The target was an HPt domain-containing protein from Flammeovirga.

Target sequence: MSTVQNPKMYDLTQLQALSRGDDSFVTKMIDSFLTNLNEGMEEINEAKSYNDWSTIAKVAHRLKPSFQILGVSSLSDVILHLEKDYLLDDFDEKGYIEIINTFLTSSSILKDQIQQFLHN

Starting nanobody, numbered sequentially rather than by an antibody scheme: ELQLVESGGGLVQAGGSLTVSCAASGRTDSILFEGWSRQAPGKERELVAGIIGDGITAYADTVKGRFTISRDNAKNTLYLQMNSLKPEDTAMYYCAAYTLTYSGKNVKYWGQGTQVTVSG

Here is the predicted structure of the unmutated complex.
């Protein structure tokens, strides 16, 4: 059975336009994004182990603009749920944990795709 | 609808420091990216620093380690702290912001610029 590649999760069109075609600046911004994403994923994993939902929401809020500029629309709803759902009167802790795991798995795929782009 | 006003430019001696500011007003909640560009006489406008959200930054090689971009969300103000200034840093400094329109198209806004002159 052949290997199935994941769909491309990002779109550099906006960042490239902002940089006026300066590929060096685009690469620097992507490097900074990868650092921030890795740190955010580590923070979320640690906060999950302590049930520190407010910290997870804070990290999701921090990452949201960069996901928007990099065109990662497939995670827009996931990020909103991480930001807001722990404040609900009928908060579903099991469901929230599933959203955390979806975010971490999907972000790992995104990270790999962007790293492959940088090494191309 | 988004307005950007730079300030803080002036004359400074080589080796000195200066901070320029960019106050944003209007639809500031739609900003995805902010940056500082500069234009010296007879040269093309160069993006020197950029920021996404509150922590994802990139710098041009010519200013890395000397310049720091930051944002005060409470004041809707973007800063560029410039240290170890060189005569080559002499330029008109412009802030820029990129926003989304209702149709999803990015719109770029520029300020009018603030002059930084480094003597010596």
């Amino acid at each position: 059975m052949s290997t199935v590649q994941n769909p491309k999760m990002y779109d550099l069109t906006q960042l490239q336009a902002l940089s006026r075609g300066d590929d060096s600046f685009v690469t620097k911004m992507i490097d900074s994004f990868l650092t921030n994403l890795n740190e955010g994923m580590e923070e979320i994993n640690e906060a999950k182990s302590y049930n520190d939902w407010s910290t997870i929401a804070k990290v999701a809020h921090r990452l949201k603009p960069s996901f928007q500029i990099l065109g990662v629309s497939s995670l827009s709803d996931v990020i909103l749920h991480l930001e807001k759902d722990y404040l609900l009167d009928d908060f579903d802790e099991k469901g929230y944990i599933e959203i955390i795991n979806t975010f971490l798995t999907s972000s790992s795929i995104l990270k790999d795709q962007i790293q492959q782009f940088l090494h191309n | 609808e988004l307005q950007l006003v730079e300030s803080g430019g002036g004359l400074v001696q080589a080796g000195g420091s200066l901070t320029v500011s960019c106050a944003a007003s209007g639809r500031t909640d739609s900003i995805l990216f902010e940056g500082w560009s500069r234009q010296a006489p007879g040269k093309e406008r160069e993006l020197v620093a950029g920021i996404i959200g509150d922590g994802i930054t990139a710098y041009a090689d010519t200013v890395k380690g000397r310049f720091t971009i930051s944002r005060d969300n409470a004041k809707n103000t973007l800063y560029l702290q410039m240290n170890s200034l060189k005569p080559e840093d002499t330029a008109m400094y412009y802030c820029a912001a990129y926003t989304l329109t209702y149709s999803g198209k990015n719109v770029k806004y520029w300020g009018q610029g603030t002059q930084v002159t480094v003597s010596g």

All structures were computed, and every effect on binding was judged from these modelled complexes rather than measured.

## Round 1: Ile52Phe

Binder Ile52, in CDR2, rested against target Met29, Pro65, Ser66 and Ile69, and was changed to phenylalanine. According to the prediction, the Ile52Phe variant bound far worse than the starting design, which remained the current lead. The complex could not be modelled with confidence, so the new contacts were unknown. A rigid aromatic ring may have been too large for a space that accommodated isoleucine.

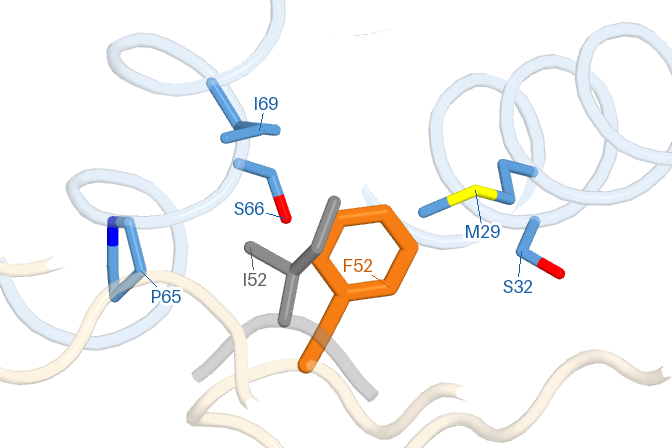
Ile52Phe, with the old side chain in gray, the new one in orange, and target Met29, Ser32, Pro65, Ser66 and Ile69 in blue. In every panel, a dashed line is a polar contact in that particular model; the discussion ignores those that don't recur across predictions.

## Round 2: Gly53Ala

Gly53Ala added a methyl group to a CDR2 residue that only grazed target Pro65. Compared with the current lead, the change produced far looser predicted binding and was dropped. No reliable pose emerged. Glycine permits backbone angles that other residues disfavor, and the loop may have depended on that freedom.

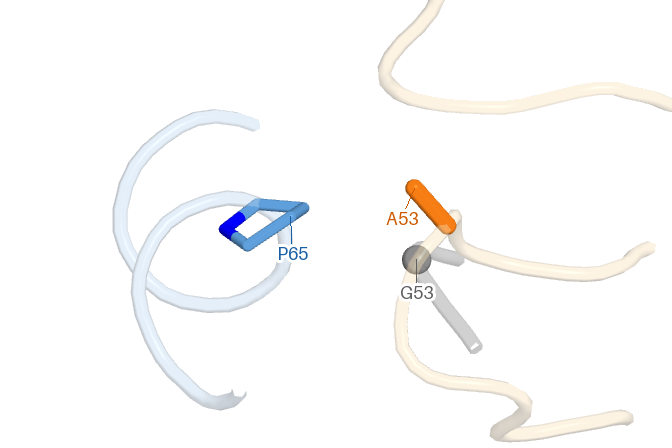
Gly53Ala beside target Pro65.

## Round 3: Leu32His and Ile56Trp

Leu32His altered a CDR1 residue lying against target Gln68 and Ile69, while Ile56Trp altered a CDR2 residue touching target Ser32, Phe33 and Asn36. The variant was expected to show weaker binding than the current lead and was set aside. Its pose was uncertain. Either the polarity of histidine or the bulk of tryptophan could have disturbed the packing, and the two effects could not be separated.

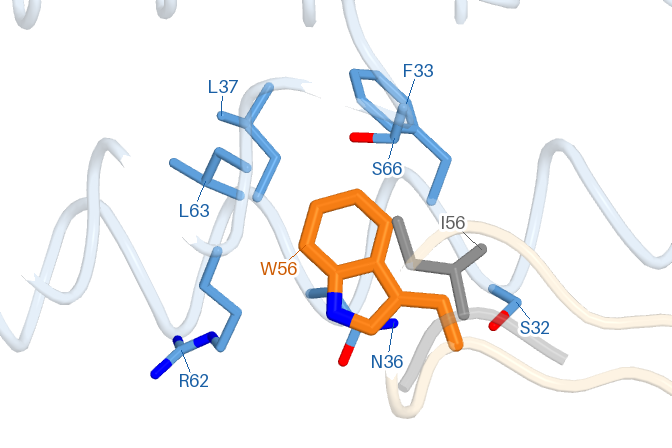
Ile56Trp among target residues including Ser32, Phe33, Asn36 and Arg62.

## Round 4: Ala58Leu

Binder Ala58, in CDR2, sat against Phe25, Lys28 and Met29 on a target helix. With Ala58Leu, computed binding fell far below that of the current lead, which was kept. The model offered no dependable contacts, but the result suggested that the helix lay too close to admit much more than a methyl group.

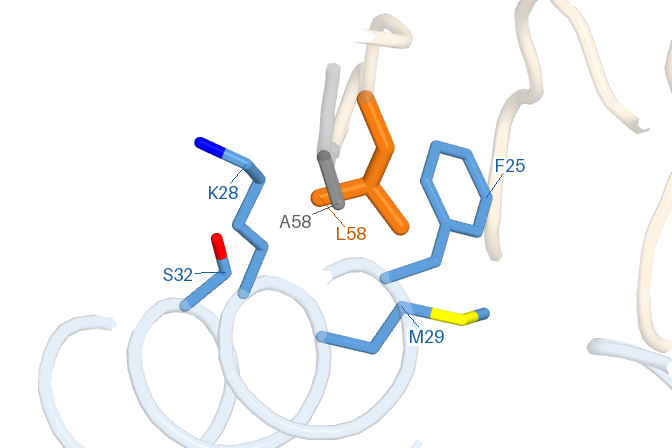
Ala58Leu with target Phe25, Lys28, Met29 and Ser32.

## Round 5: Gly55Asn

Gly55Asn placed a side chain at a CDR2 position that had made only marginal contact with target Ser32. The prediction had this variant binding better than the starting design, and it became the current lead. Asn55 formed a hydrogen bond to target Asn36 and leaned against target Arg62, while binder Tyr59 gained a backbone hydrogen bond to target Lys28. The amide, able both to donate and to accept hydrogen bonds, probably suited a polar patch that glycine could not reach.

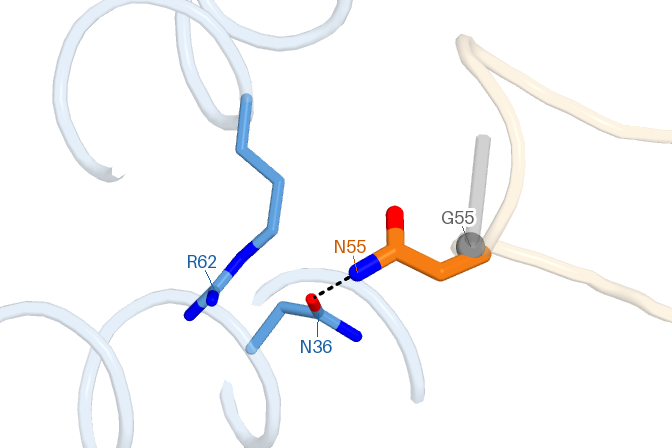
Gly55Asn with target Asn36 and Arg62.

## Round 6: Gly50Ala and Ile51Leu

Gly50Ala and Ile51Leu were made together in CDR2, where Gly50 had brushed target Phe25 and Met29, and Ile51 had brushed Met29 alone. Relative to the current lead, the pair produced much looser modelled binding and was discarded. The binder could not be placed reliably. Crowding at position 50 or altered support for the loop at position 51 was plausible, but neither change was isolated.

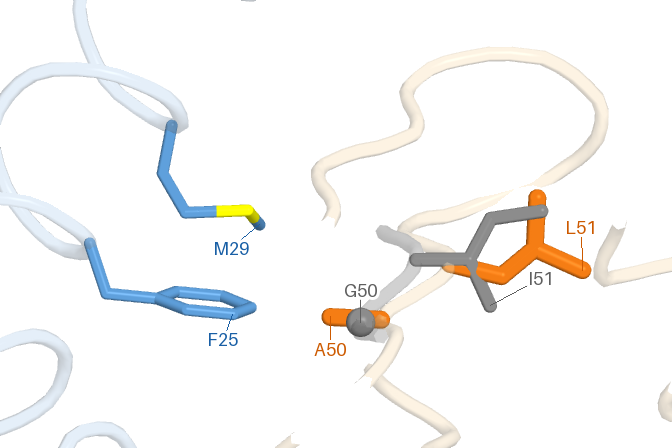
Gly50Ala and Ile51Leu near target Phe25 and Met29.

## Round 7: Phe33Ser and Ala58Leu

Binder Phe33, in CDR1, lay against target Leu18 and Met29. Phe33Ser was combined with Ala58Leu, at the position facing target Phe25, Lys28 and Met29. Far weaker binding was predicted than for the current lead, which stood. No trustworthy pose was obtained. Removing the ring may have cost hydrophobic contact, but Ala58Leu had been very damaging alone, so the contribution of Phe33Ser remained unknown.

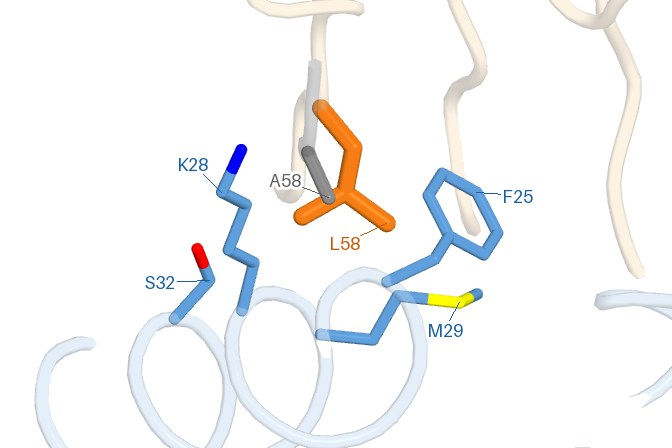
Ala58Leu in the double variant, with target Phe25, Lys28, Met29 and Ser32.

## Round 8: Gly53Arg and Ala58Met

Gly53Arg and Ala58Met lengthened two CDR2 residues, the first just within reach of target Pro65 and the second set against target Phe25, Lys28 and Met29. Predicted binding was sharply down on the current lead, and neither change was kept. The arrangement of the complex was uncertain. As in rounds 2 and 4, these positions appeared to need small residues, although either change could have caused the loss.

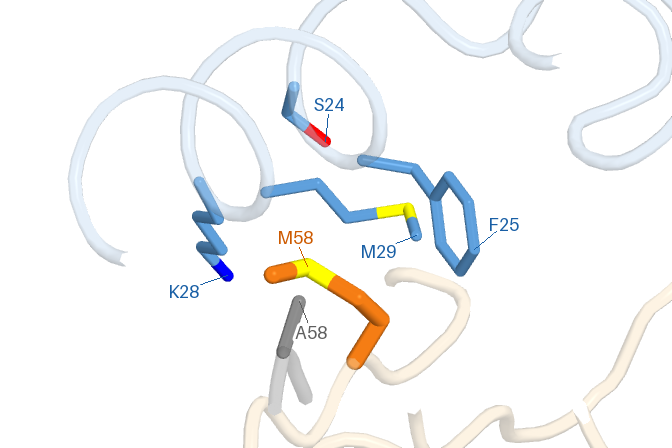
Ala58Met with target Ser24, Phe25, Lys28 and Met29.

## Round 9: Ile52Trp

Ile52Trp replaced the CDR2 isoleucine that contacted target Met29, Pro65, Ser66 and Ile69. According to the model, the variant bound far worse than the current lead, and it was not retained. Its contacts could not be assigned with confidence. Tryptophan is larger still than phenylalanine, so the result supported the inference that this largely nonpolar site had limited room.

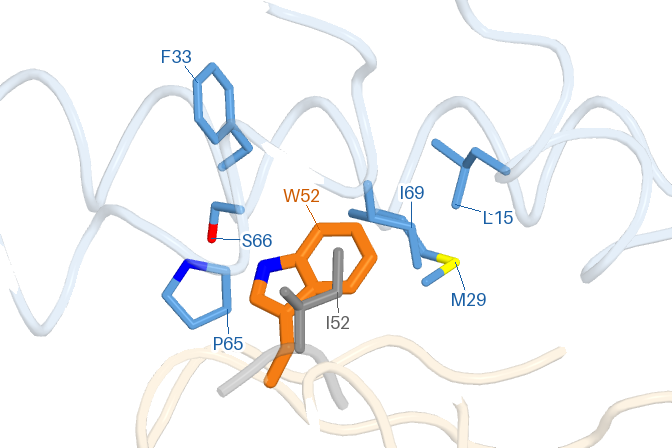
Ile52Trp with target Leu15, Met29, Phe33, Pro65, Ser66 and Ile69.

## Round 10: Ile51Ser

Ile51Ser put a small polar residue in place of a CDR2 isoleucine that scarcely reached target Met29. The change produced looser predicted binding than the current lead and was dropped. Ser51 made no persistent target contact, and the hydrogen bonds from binder Asn55 to target Asn36 and from binder Tyr59 to target Lys28 disappeared. Ile51 therefore probably acted indirectly, bracing CDR2 so that its neighbors met the target.

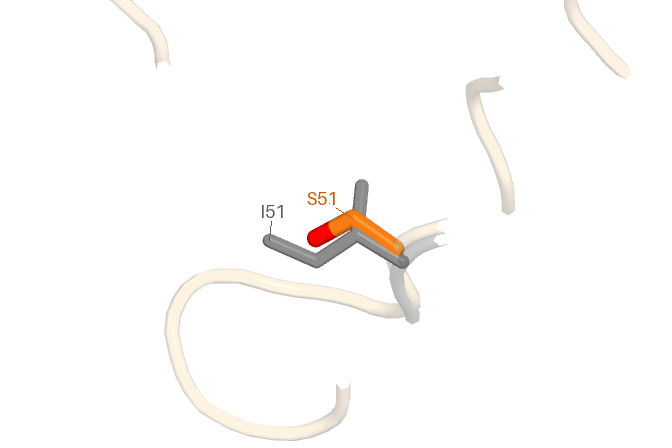
Ile51Ser, with no target residue close enough to be drawn.

## Round 11: Ile52Phe

Ile52Phe was made again, now with Asn55 present, at the position touching target Met29, Pro65, Ser66 and Ile69. The variant was expected to bind far more weakly than the current lead, so isoleucine stayed. Once more the pose was unreliable. The polar contact at position 55 apparently could not offset a poorly fitting ring.

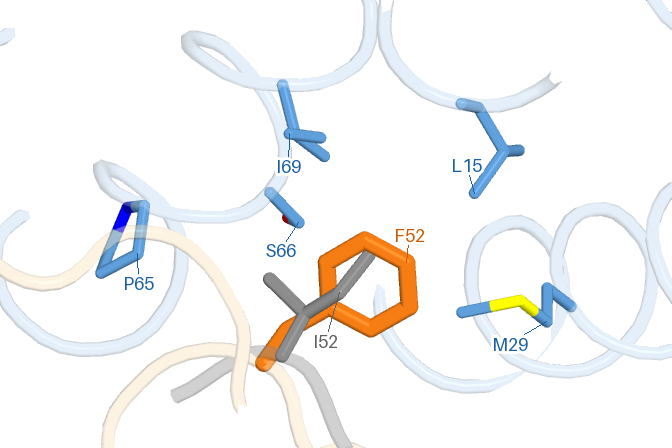
Ile52Phe with target Leu15, Met29, Pro65, Ser66 and Ile69.

## Round 12: Ile56Gln

Ile56Gln introduced an amide where the CDR2 isoleucine had rested on target Ser32, Phe33 and Asn36. Computed binding dropped steeply against the current lead, which was retained. Gln56 still touched target Ser32 and Phe33, and formed hydrogen bonds to Ser66 and the Met29 backbone of the target. However, binder Asn55 lost its contacts with target Asn36 and Arg62, and binder Tyr59 lost its bond to target Lys28. The new hydrogen bonds presumably did not repay these losses and the cost of stripping water from an amide.

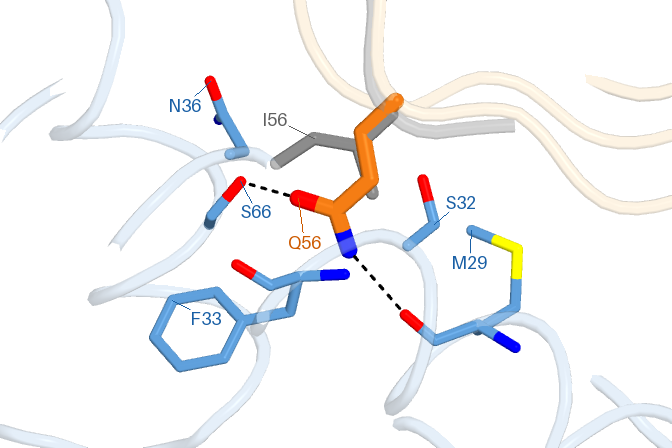
Ile56Gln with target Met29, Ser32, Phe33, Asn36 and Ser66.

## Round 13: Ile56Val and Asn106Leu

Ile56Val shortened the residue facing target Ser32, Phe33 and Asn36, while Asn106Leu replaced a CDR3 residue that, in the current lead, only skimmed target Gln14. The variant was predicted to bind better than that lead, and both changes were carried forward alongside Asn55. Val56 kept the contacts of isoleucine and added target Met29, and Leu106 settled against Gln14. A closer fit of the smaller valine, extra surface buried by leucine, or both might have explained the gain.

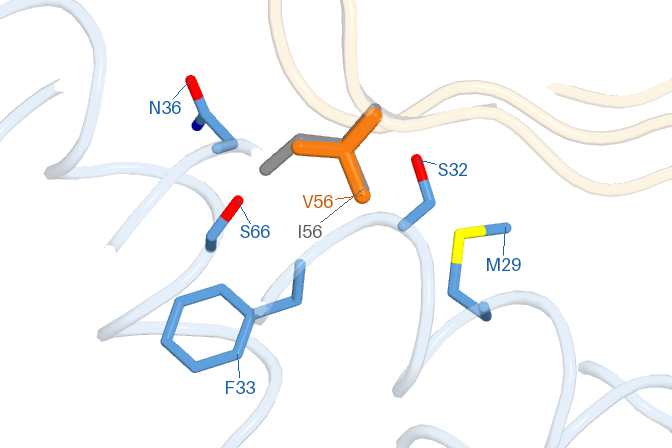
Ile56Val with target Met29, Ser32, Phe33, Asn36 and Ser66.

## Round 14: Asn55Trp

Asn55Trp replaced the CDR2 residue that hydrogen-bonded to target Asn36 and lay against target Arg62. The change produced modelled binding roughly equivalent to that of the current lead, so Asn55 was kept. Trp55 bonded to Asn36 through both backbone and side chain and pressed against target Asn36, Arg62 and Leu63, while binder Asp54 gained a salt bridge with Arg62. The position seemed to have room for bulk, but the contacts did not explain why these additions brought no advantage.

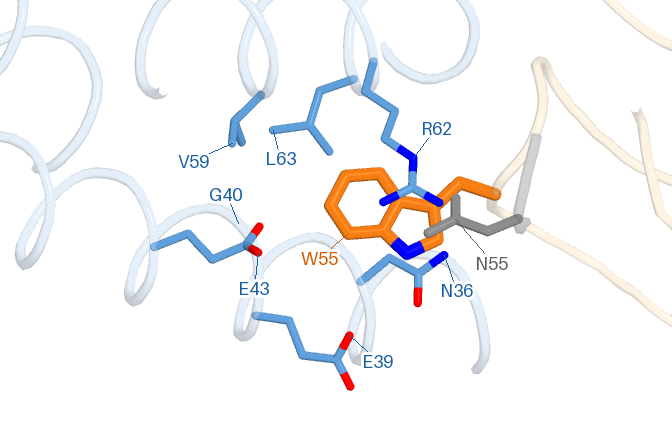
Asn55Trp among target residues including Asn36, Glu39, Arg62 and Leu63.

## Round 15: Ala58Tyr

Ala58Tyr set an aromatic side chain where the CDR2 alanine met target Phe25, Lys28 and Met29. The variant was expected to show far weaker binding than the current lead and was discarded. Tyr58 touched the same residues. Binder Phe33 gained contact with target Phe25, and binder Leu100 with target Gln14, but binder Val56 lost target Met29. This redistribution suggested that the binder had shifted to accommodate the ring, consistent with a shortage of space at position 58.

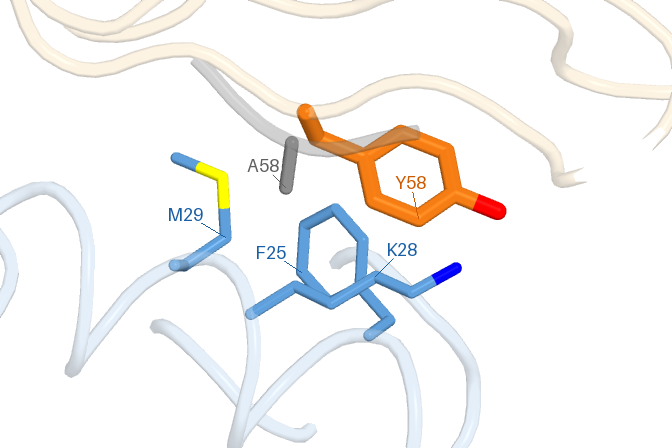
Ala58Tyr with target Phe25, Lys28 and Met29.

## Round 16: Ser30Gly

Ser30Gly removed a CDR1 side chain that had no lasting contact with the target. Predicted binding was about level with the current lead, and serine was retained. Gly30 likewise made no consistent contact, so the position probably contributed little to the interface.

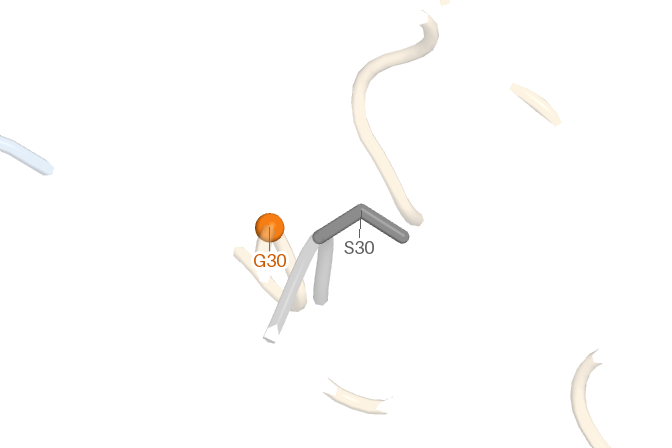
Ser30Gly, with no target residue near enough to be shown.

## Round 17: Gly50Asp and Asp54Pro

Gly50Asp and Asp54Pro were combined in CDR2, where Gly50 lightly touched target Phe25 and Met29 and Asp54 had no stable target contact. According to the prediction, the variant bound far worse than the current lead, and it was set aside. Asp50 and binder Ala60 both came against target Phe25, and Pro54 met target Arg62. A carboxylate beside a hydrophobic ring was probably costly, although proline might also have constrained the loop unfavorably.

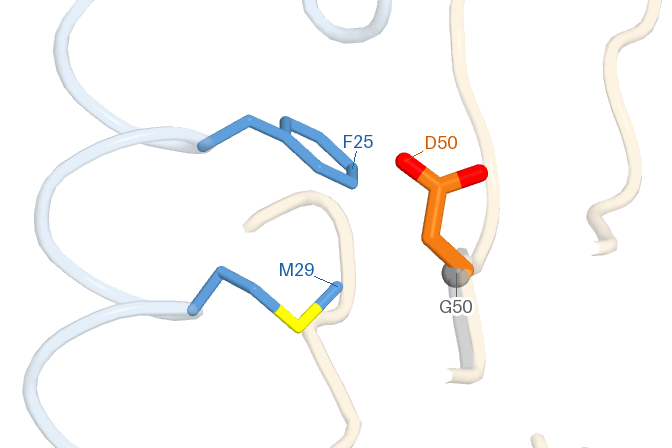
Gly50Asp with target Phe25 and Met29.

## Round 18: Tyr98Ile

Tyr98Ile exchanged a CDR3 aromatic residue, which rested on target Leu18, for a branched aliphatic one. Compared with the current lead, it produced tighter predicted binding and was adopted. Ile98 contacted target Gln14, Leu18 and Ile69. Binder Phe33 also reached target Leu15, binder Leu47 reached target Leu18, and binder Lys108 formed a hydrogen bond to target Gln14, although binder Val56 lost target Met29. The smaller side chain may have let this face of the nanobody sit closer to the helix bearing Leu18.

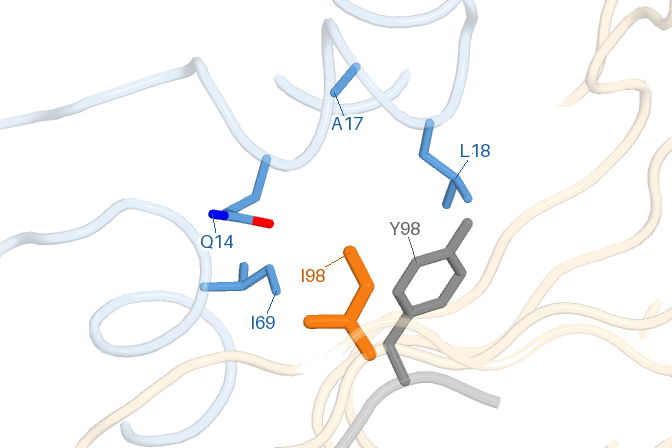
Tyr98Ile with target Gln14, Ala17, Leu18 and Ile69.

## The resulting design and the preferences of the target

The round 18 variant ranked highest overall. It carried Gly55Asn, Ile56Val, Tyr98Ile and Asn106Leu, had a confidently modelled interface, and was predicted to bind far better than the starting nanobody.

Final sequence: ELQLVESGGGLVQAGGSLTVSCAASGRTDSILFEGWSRQAPGKERELVAGIIGDNVTAYADTVKGRFTISRDNAKNTLYLQMNSLKPEDTAMYYCAAITLTYSGKLVKYWGQGTQVTVSG

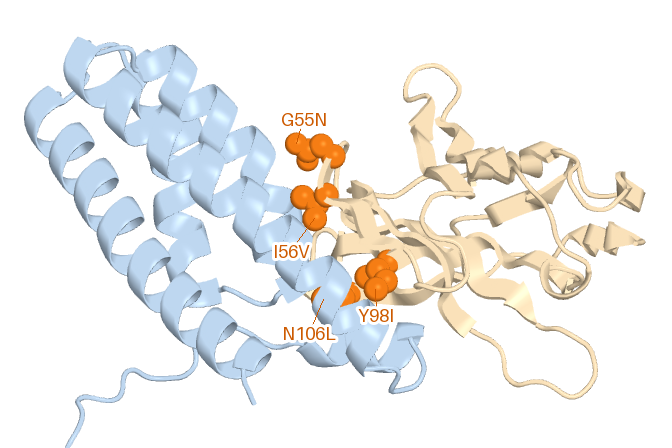
The final complex, with the target in pale blue, the binder in pale orange and the side chains that differ from the start as orange spheres.

The predictions favored compact nonpolar side chains against the helical surface of the target. In CDR2, these were Ile52 against target Met29, Pro65 and Ile69, Val56 against target Ser32 and Phe33, and Ala58 against target Phe25, Lys28 and Met29. In CDR3, isoleucine was preferred to tyrosine at position 98, joining binder Phe33, Leu47 and Trp110 around target Leu18. Binder Leu106 covered target Gln14, although it and Val56 were favored only as a pair.

Polar contacts complemented this packing. Binder position 55 did best with a side chain able to hydrogen-bond to target Asn36, whether asparagine or tryptophan. The final model also held a backbone hydrogen bond from binder Thr57 to target Ser32, a salt bridge from binder Asp61 to target Lys28 and a hydrogen bond from binder Lys108 to target Gln14, though these binder residues were never varied.

The predictions disfavored aromatic rings at binder position 52, larger residues at 58, glutamine at 56, serine at 51 and replacement of Gly53. They also leaned toward keeping binder Gly50, Leu32 and Phe33, on the weaker evidence of paired changes. Overall, they favored side chains that fitted the available space and preserved the shape of CDR2 over those that merely added bulk or hydrogen bonds.